Engineer: A phenylalanine sits beside a leucine on an otherwise heavily charged stretch of helix. That is our site on a DNA-binding ferritin-like protein from Bacilli, and the binder is a nanobody.

The target sequence is MSELTIDEQYAAELKQSDIDHHVPTAGAMTNHILSNLMVAYVKLTQVKWYVKGPQSLALRTAYQRLLDQNVRQFAELGELLLDENQKPSSTTAELTKYSMLEENGAFKYQSADELVAATIKDFDTENLFVDRAIKLAEKETRPALAAWLVAYRGSNNRNIRELQAYLGNDARTGLEEEDEDDND

The starting nanobody is EVQLVESGGGVVQPGGSLRLSCAASGFISRFHILYWYRQAAGIERELIAYILGSSTKKYVDSVKGRFTISRDNSENTMYLQMNSLRAEDTGLYYCARRRMAPGPSPGDPDFIEHWGQGTLVTVSS

Predicted starting complex, target first:
């Protein structure tokens, strides 16, 4: 019995991905999160490398901790998607394509405070994806995925609070109020 | 079926301002990505701005610093404040939305779930 060629298998995967845009799944939404984690690695690295000013050594240390966490989270989430019989994106082109985080080489010239504020907004943006993915995982009866996402949500919130404190702010300063309702 | 209705278009001189509104007939939640597109005569619709949540906003380079997108979910409405208008800003302005879902990044119209019918902006001296 003939099997599909590798190109036919990949084409079928891509066709299914296009179909899923009308009925989002936990796996597909989580793949968005995986893609954001890869882009966030690069963005966190940019801050670590280029931040200047009297706080640069402290920020370098803080951002190394964020990078170590990011690498662990990316690896864990990729494996978890596979455990759920999902197909995580596995090329840099796919991961870049599905990320919703903004990259710009010029951001390295921002002040330390501006760079930290942008990192906070990235975590808050990621939480929108995480909250959607939790709801989908619960709907699909995927408790292992939901539990990981809930813990990840808490990790992002801790990072937000700590970075806000660097700016002299309370945890939610300048951020959208979290909604508990989505009727879609 | 959700319907999006734009308003606030009109005729304005270069350097002027307009504020566009997009009213939805259904709920807008933080899980919706909201967009403004524009279309000049004879060219394809172009994405000009989108908003994810209330604080994540993206603009094409040609409108950065001049246009501001915002949303008010309690009123099921999105806005585009357009300042320092130029002749090249003339066109039909569409609001659009999709739910957060897997797929390509914003700007691909094949992933838009709902389109408005457009409001005309004319910038002329």
């Amino acid at each position: 019995m003939s099997e599909l060629t590798i190109d036919e298998q990949y084409a079928a995967e891509l066709k299914q991905s296009d179909i899923d845009h009308h009925v989002p799944t936990a796996g597909a939404m989580t793949n968005h999160i995986l893609s954001n984690l890869m882009v966030a690695y690069v963005k966190l690295t940019q801050v670590k490398w280029y931040v200047k000013g009297p706080q640069s050594l402290a920020l370098r240390t803080a951002y190394q901790r964020l990078l170590d966490q990011n690498v662990r989270q990316f690896a864990e989430l990729g494996e978890l998607l596979l455990d759920e019989n999902q197909k995580p994106s596995s090329t840099t082109a796919e991961l870049t394509k599905y990320s919703m985080l903004e990259e710009n080489g010029a951001f390295k010239y921002q002040s330390a405070d501006e760079l930290v504020a942008a990192t906070i907004k990235d975590f808050d943006t990621e939480n929108l994806f995480v909250d959607r993915a939790i709801k989908l995982a619960e709907k699909e009866t995927r408790p292992a995925l939901a539990a990981w996402l809930v813990a990840y949500r808490g990790s992002n919130n801790r990072n937000i609070r700590e970075l806000q404190a660097y700016l002299g702010n309370d945890a939610r300063t300048g951020l959208e109020e979290e909604d508990e309702d989505d009727n879609d | 079926e959700v319907q999006l209705v734009e308003s606030g278009g009109g005729v304005v001189q270069p350097g002027g301002s307009l504020r566009l509104s997009c009213a939805a007939s259904g709920f807008i939640s933080r899980f919706h990505i909201l967009y403004w597109y524009r279309q000049a005569a004879g060219i394809e619709r172009e994405l000009i701005a989108y908003i994810l949540g209330s604080s994540t906003k993206k603009y094409v380079d040609s409108v950065k610093g001049r246009f501001t997108i915002s949303r008010d979910n309690s009123e099921n409405t999105m806005y585009l404040q357009m300042n320092s208008l130029r002749a090249e800003d003339t066109g039909l302005y569409y609001c659009a939305r999709r739910r957060m879902a897997p797929g390509p990044s914003p700007g691909d119209p094949d992933f838009i779930e709902h389109w408005g019918q457009g409001t005309l902006v004319t910038v002329s001296s």

Analyst: Every structure and outcome here is computed, with nothing measured in a lab. Numbering is sequential along each chain, without an antibody scheme.

Engineer: Would Phe27→Met + Met100→Leu be worth keeping?

Analyst: Yes, predicted binding improves, so this becomes the working design. In CDR3, Leu100 still rests on target Leu128 and Phe129, and adds packing and a backbone hydrogen bond with Arg132. CDR1's Met27 only grazes target Asp182. The contacts point toward the leucine, but neither mutation is tested alone.

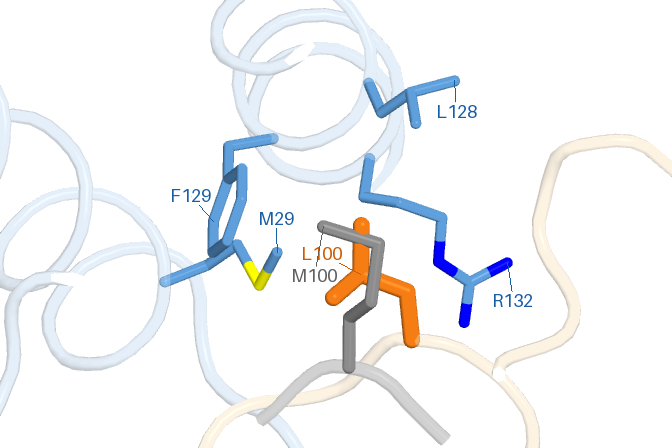
Met100→Leu, old side chain gray and new orange, with target Met29, Leu128, Phe129 and Arg132 in blue. These views use one predicted model apiece and draw its polar contacts as dashes; a bond that most other predictions lack is treated as absent in the text.

Engineer: Leu100→Phe: good idea or bad?

Analyst: Bad idea; modelled binding drops. The ring reaches target Met29 but gives up packing against Leu128 and Arg132. Leucine's shape seems to fit better, and it stays.

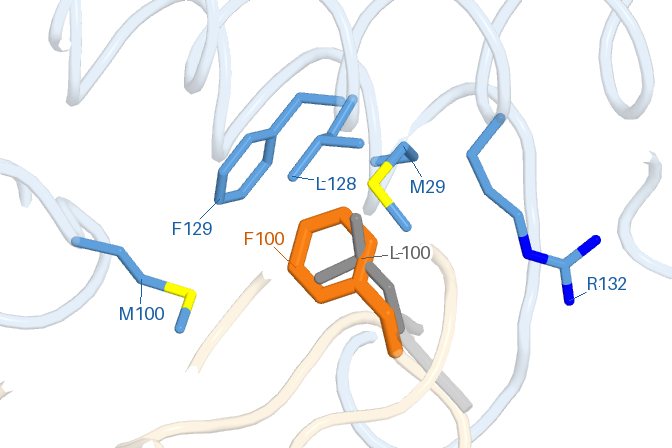
Leu100→Phe beside target Met29, Leu128, Phe129 and Arg132.

Engineer: Does Leu100→Phe + Phe111→Tyr outperform the working design?

Analyst: No, it is predicted to underperform. Binder Tyr111 adds target His22 to the existing His21 contact, but binder Phe100 again loses target Leu128. Neither mutation is kept.

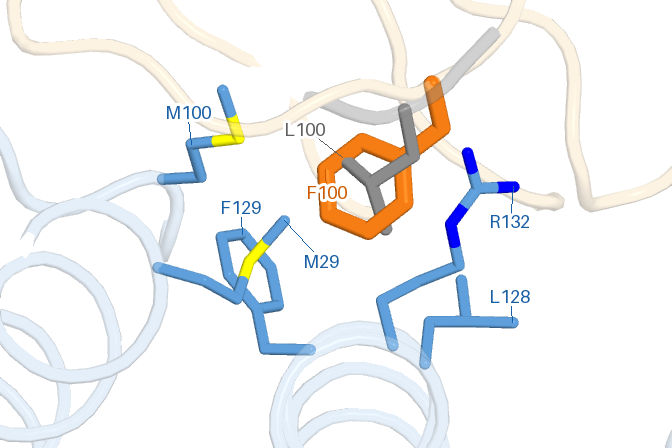
Leu100→Phe among target Met29, Met100, Leu128 and Phe129.

Engineer: Does Arg30→Asn + Phe31→Leu improve or worsen binding?

Analyst: It worsens predicted binding greatly, leaving no reliable pose. In the working design, Arg30 forms a salt bridge with target Asp131, and binder Phe31 lies across target Leu128, Asp131 and Arg132. Removing charge and ring together may unseat CDR1.

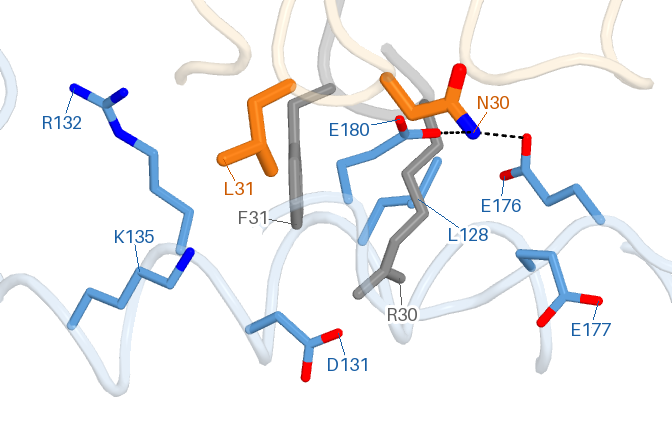
Arg30→Asn + Phe31→Leu near target Leu128, Asp131 and Arg132.

Engineer: Would Phe31→Tyr + Leu100→Phe be worth adopting?

Analyst: No, computed binding declines. Binder Tyr31 hydrogen bonds to target Asp131, while binder Arg30 moves its salt bridge to target Asp124. Binder Phe100 retains target Leu128 this time, so losing that contact cannot explain every setback with this ring.

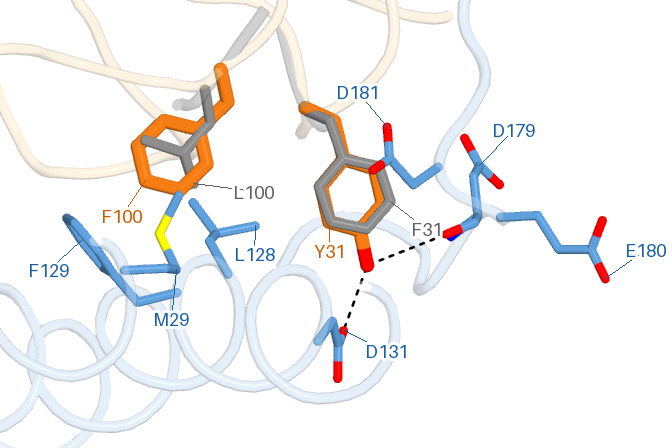
Phe31→Tyr + Leu100→Phe with target Met29, Leu128, Phe129 and Asp131.

Engineer: Is Pro106→Phe a good or bad idea?

Analyst: Good idea; predicted affinity rises, and it joins the working design. The CDR3 proline touches only target Met100, whereas phenylalanine also reaches target His32 and Phe129. The larger ring probably fills space between them and buries more nonpolar surface.

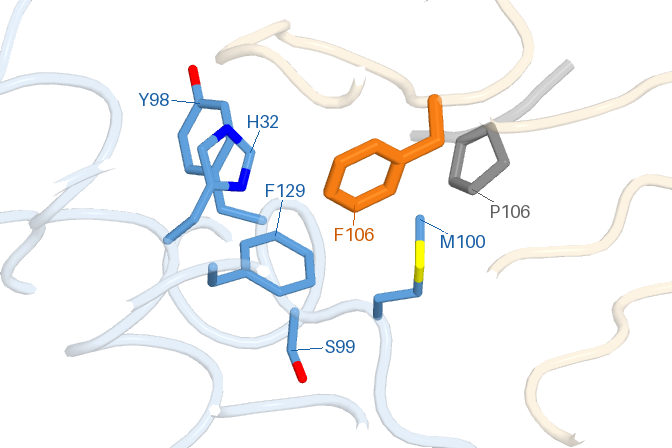
Pro106→Phe beside target His32, Met100 and Phe129.

Engineer: Does His32→Asn + Tyr50→Trp beat the working design?

Analyst: No, it is expected to bind less well. Binder Asn32 preserves the hydrogen bond to target Asp184, and CDR2's Trp50 meets target Met100 just as tyrosine does. Those contacts don't explain the decline, though binder Arg99 loses a salt bridge to target Asp181.

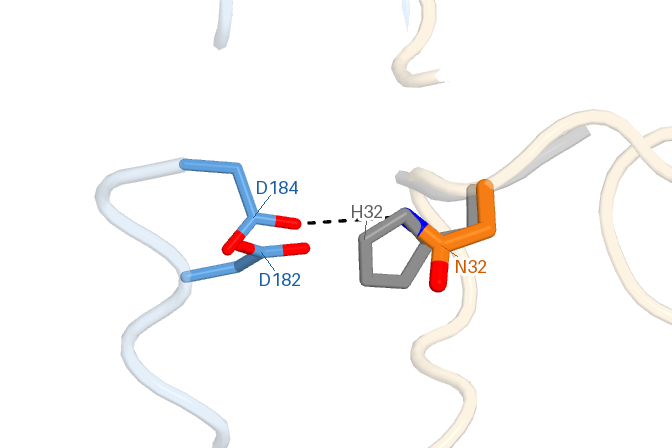
His32→Asn near target Asp182 and Asp184.

Engineer: Does Leu52→Lys help or hurt?

Analyst: It hurts badly in the prediction, and no dependable pose emerges. CDR2's Leu52 sits against target Met100 and Leu128. Lysine would put a charge between those hydrophobic side chains, which is probably costly.

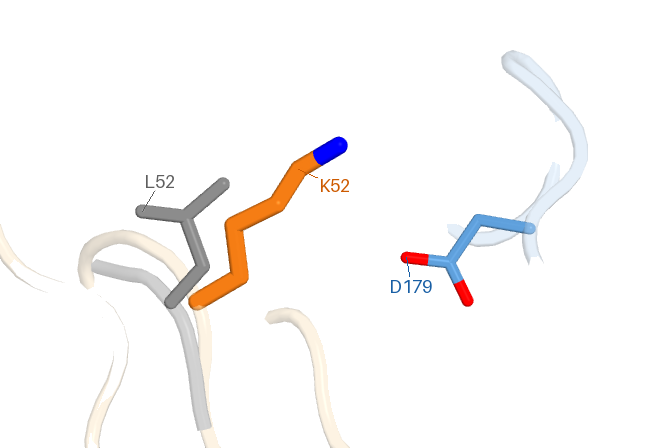
Leu52→Lys near target Asp179, with the old binder overlaid on the new pose.

Engineer: Would Phe31→Tyr + Ala101→Gly be worth keeping?

Analyst: Yes, modelled binding improves, and both carry forward. Binder Tyr31 keeps the ring against target Leu128, Asp131 and Arg132 and adds a hydrogen bond to Asp131, a natural partner for a hydroxyl. Binder Arg30 gains a salt bridge to target Asp124. Binder Gly101, like alanine, makes only faint contact, and the credit can't be divided.

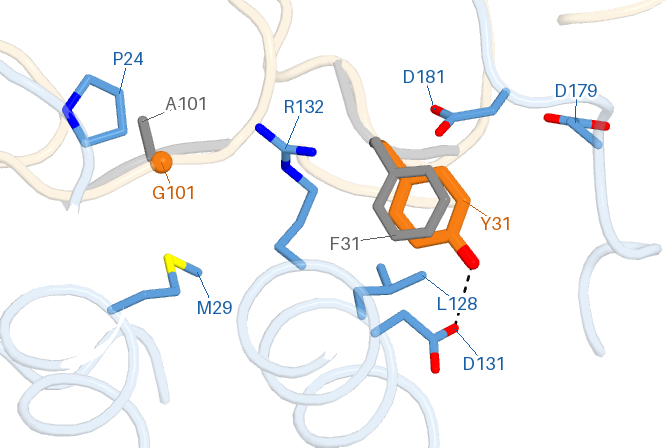
Phe31→Tyr + Ala101→Gly with target Met29, Leu128, Asp131 and Arg132.

Engineer: Ser29→Arg + Leu100→Asp: good or bad?

Analyst: Bad; predicted binding falls steeply, and the pose becomes uncertain. Binder Ser29 only brushes target Asp179, but binder Leu100 nestles among target Met29, Leu128, Phe129 and Arg132. A carboxylate in that mostly nonpolar spot is a plausible cause, though the new arginine may contribute.

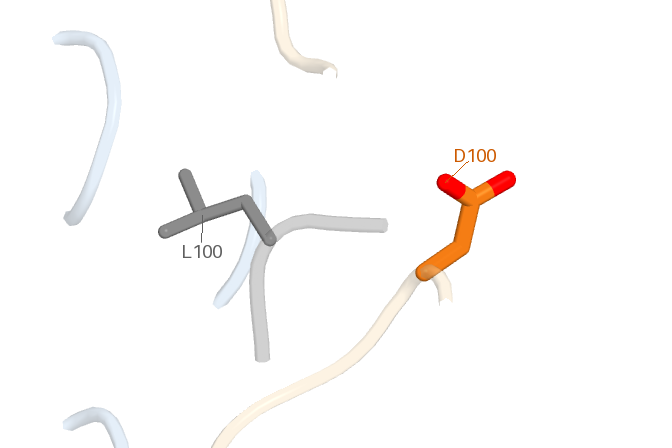
Leu100→Asp, with the old binder overlaid on the new pose and no target residue close enough to draw.

Engineer: Does Thr56→Ser + Pro104→Gly outperform the working design?

Analyst: No, its computed binding is weaker. Binder Ser56 keeps the hydrogen bond to target Thr125 but, lacking threonine's methyl, no longer packs against it. Glycine may also loosen CDR3, where binder Gly103 loses its backbone hydrogen bond to target His32.

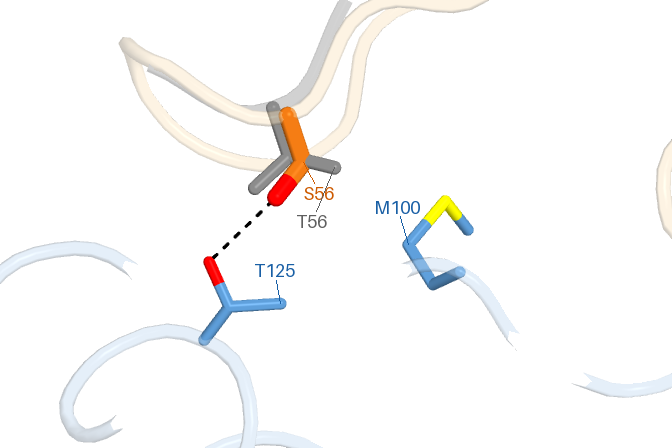
Thr56→Ser beside target Met100 and Thr125.

Engineer: Does Ser54→Thr + Phe106→Leu improve or worsen things?

Analyst: It worsens predicted binding sharply. Binder Thr54 makes fuller contact with target Glu176, but binder Leu106 holds only target Met100, losing His32 and Phe129. The missing ring is the likelier cause.

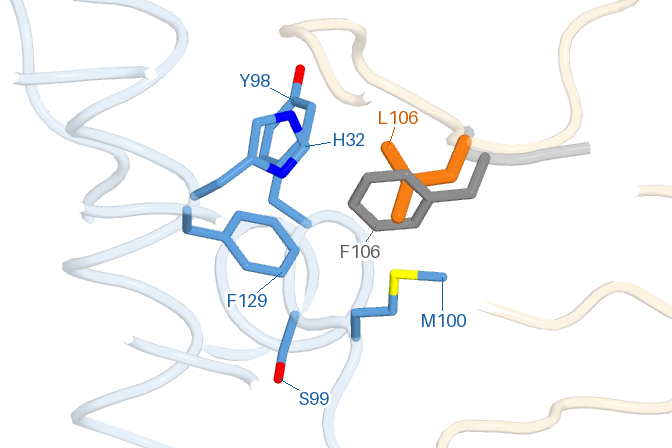
Phe106→Leu with target His32, Met100 and Phe129.

Engineer: Should we adopt Tyr31→Trp + His32→Lys?

Analyst: No, modelled binding declines heavily, with no trustworthy pose. Tryptophan may be too bulky where binder Tyr31 bonds to target Asp131. Binder His32 only skims target Asp182, but its replacement could matter too.

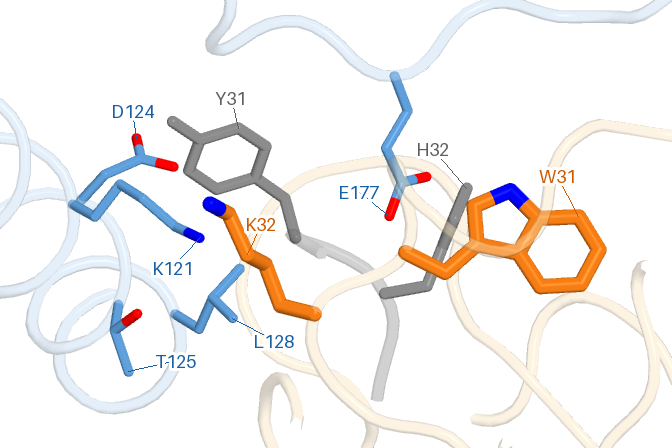
Tyr31→Trp + His32→Lys near target Asp124, Thr125 and Leu128, with the old binder overlaid on the new pose.

Engineer: Lys57→Thr + Arg99→Glu: good idea or bad?

Analyst: Neither, really; predicted binding holds steady, and the working design stays. Binder Glu99 turns a like-charge pairing with target Arg132 into a salt bridge. However, the bridge to target Asp181 goes, as does binder Leu100's backbone hydrogen bond, so the effects may cancel. Binder position 57 hardly reaches target Glu102 either way.

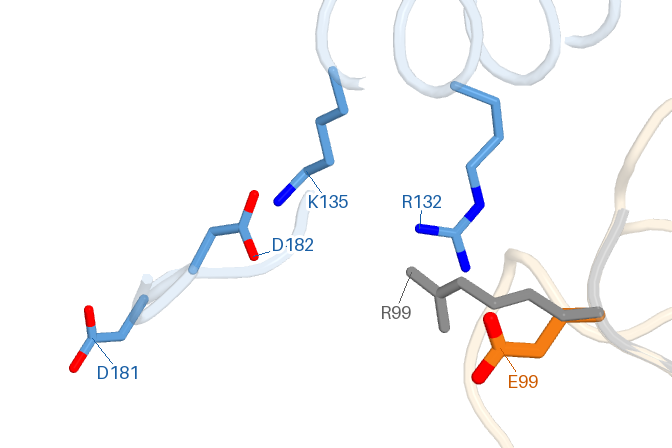
Arg99→Glu near target Arg132, Asp181 and Asp182.

Engineer: Does Ser29→Thr + Tyr31→Arg do better than the working design?

Analyst: No, it is predicted to do worse. Binder Arg31 pairs with target Asp182 in the acidic tail, abandoning the ring's contacts with Leu128, Asp131 and Arg132. Binder position 29 remains peripheral. A bridge to the tail seems a poor trade for the helix.

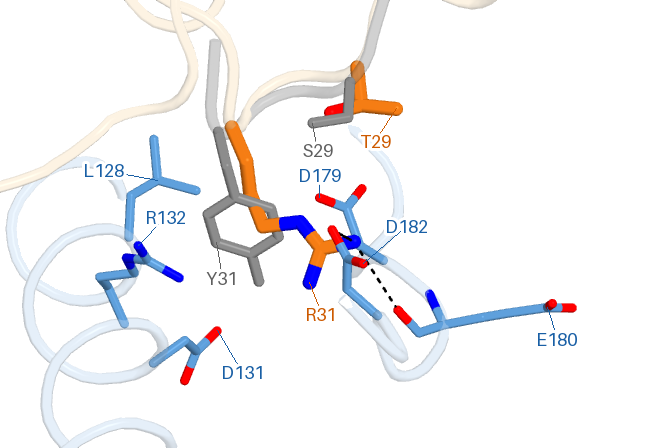
Ser29→Thr + Tyr31→Arg with target Leu128, Asp131, Asp179 and Asp182.

Engineer: Does Phe106→Pro improve or worsen binding?

Analyst: It worsens computed binding by a wide margin. Proline retains target Met100 but loses His32 and Phe129, and binder Thr56 loses its packing too. This lone mutation supports the value of the ring.

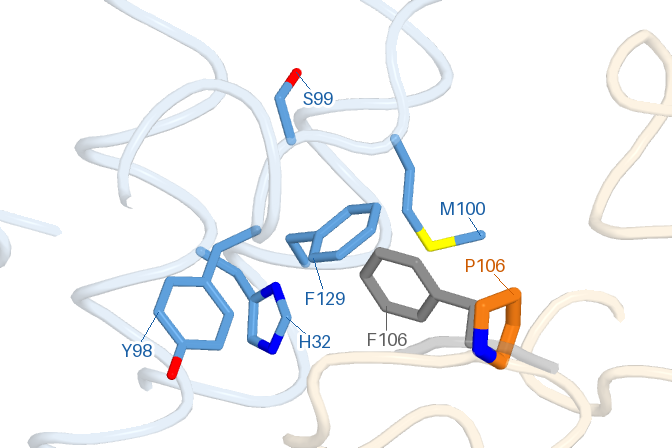
Phe106→Pro beside target His32, Met100 and Phe129.

Engineer: Would Arg97→Asp + Leu100→Met be worth keeping?

Analyst: No, predicted binding is far weaker, and the contacts explain little. Methionine keeps all of leucine's partners, and binder position 97 has no stable target contact in this comparison. Binder Arg99 does lose its bridge to target Asp181, so the charge reversal might repel the tail or reshape CDR3.

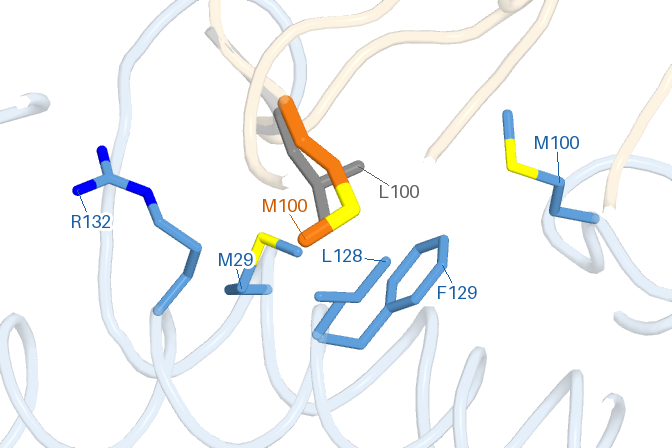
Leu100→Met among target Met29, Leu128, Phe129 and Arg132.

Engineer: Which design comes out best across these steps?

Analyst: The one carrying Phe27→Met + Phe31→Tyr + Met100→Leu + Ala101→Gly + Pro106→Phe. It has a confidently modelled interface and is predicted to bind far better than the start.

Its sequence is EVQLVESGGGVVQPGGSLRLSCAASGMISRYHILYWYRQAAGIERELIAYILGSSTKKYVDSVKGRFTISRDNSENTMYLQMNSLRAEDTGLYYCARRRLGPGPSFGDPDFIEHWGQGTLVTVSS

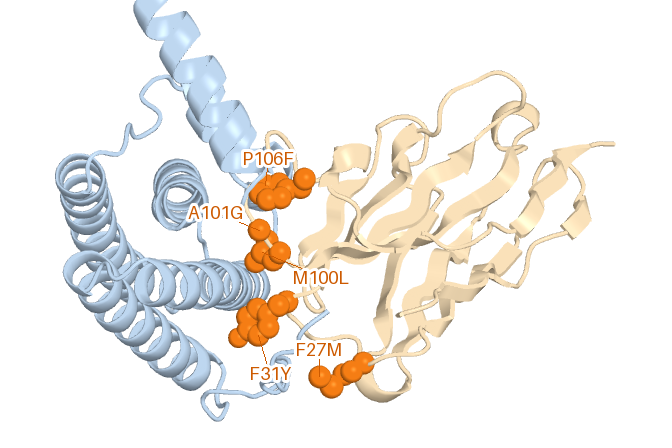
The whole final complex, target pale blue and binder pale orange, with side chains that differ from the start as orange spheres.

Engineer: So what does this target want from a binder?

Analyst: The predictions favor hydrophobic cover over target Leu128, Phe129 and Met100. On the binder, that means leucine at 52 and 100, and phenylalanine at 106 spanning target His32, Met100 and Phe129. Around that core, they favor side chains that both pack and make polar bonds: binder Tyr31 with target Asp131, binder Arg30 with target Asp124, and binder Thr56 with target Thr125, though that evidence comes from paired mutations.

Single mutations argue against lysine at binder position 52, phenylalanine at 100 and proline at 106. Paired ones also caution against aspartate at 97 or 100, leucine at 106, and leucine, tryptophan or arginine at 31.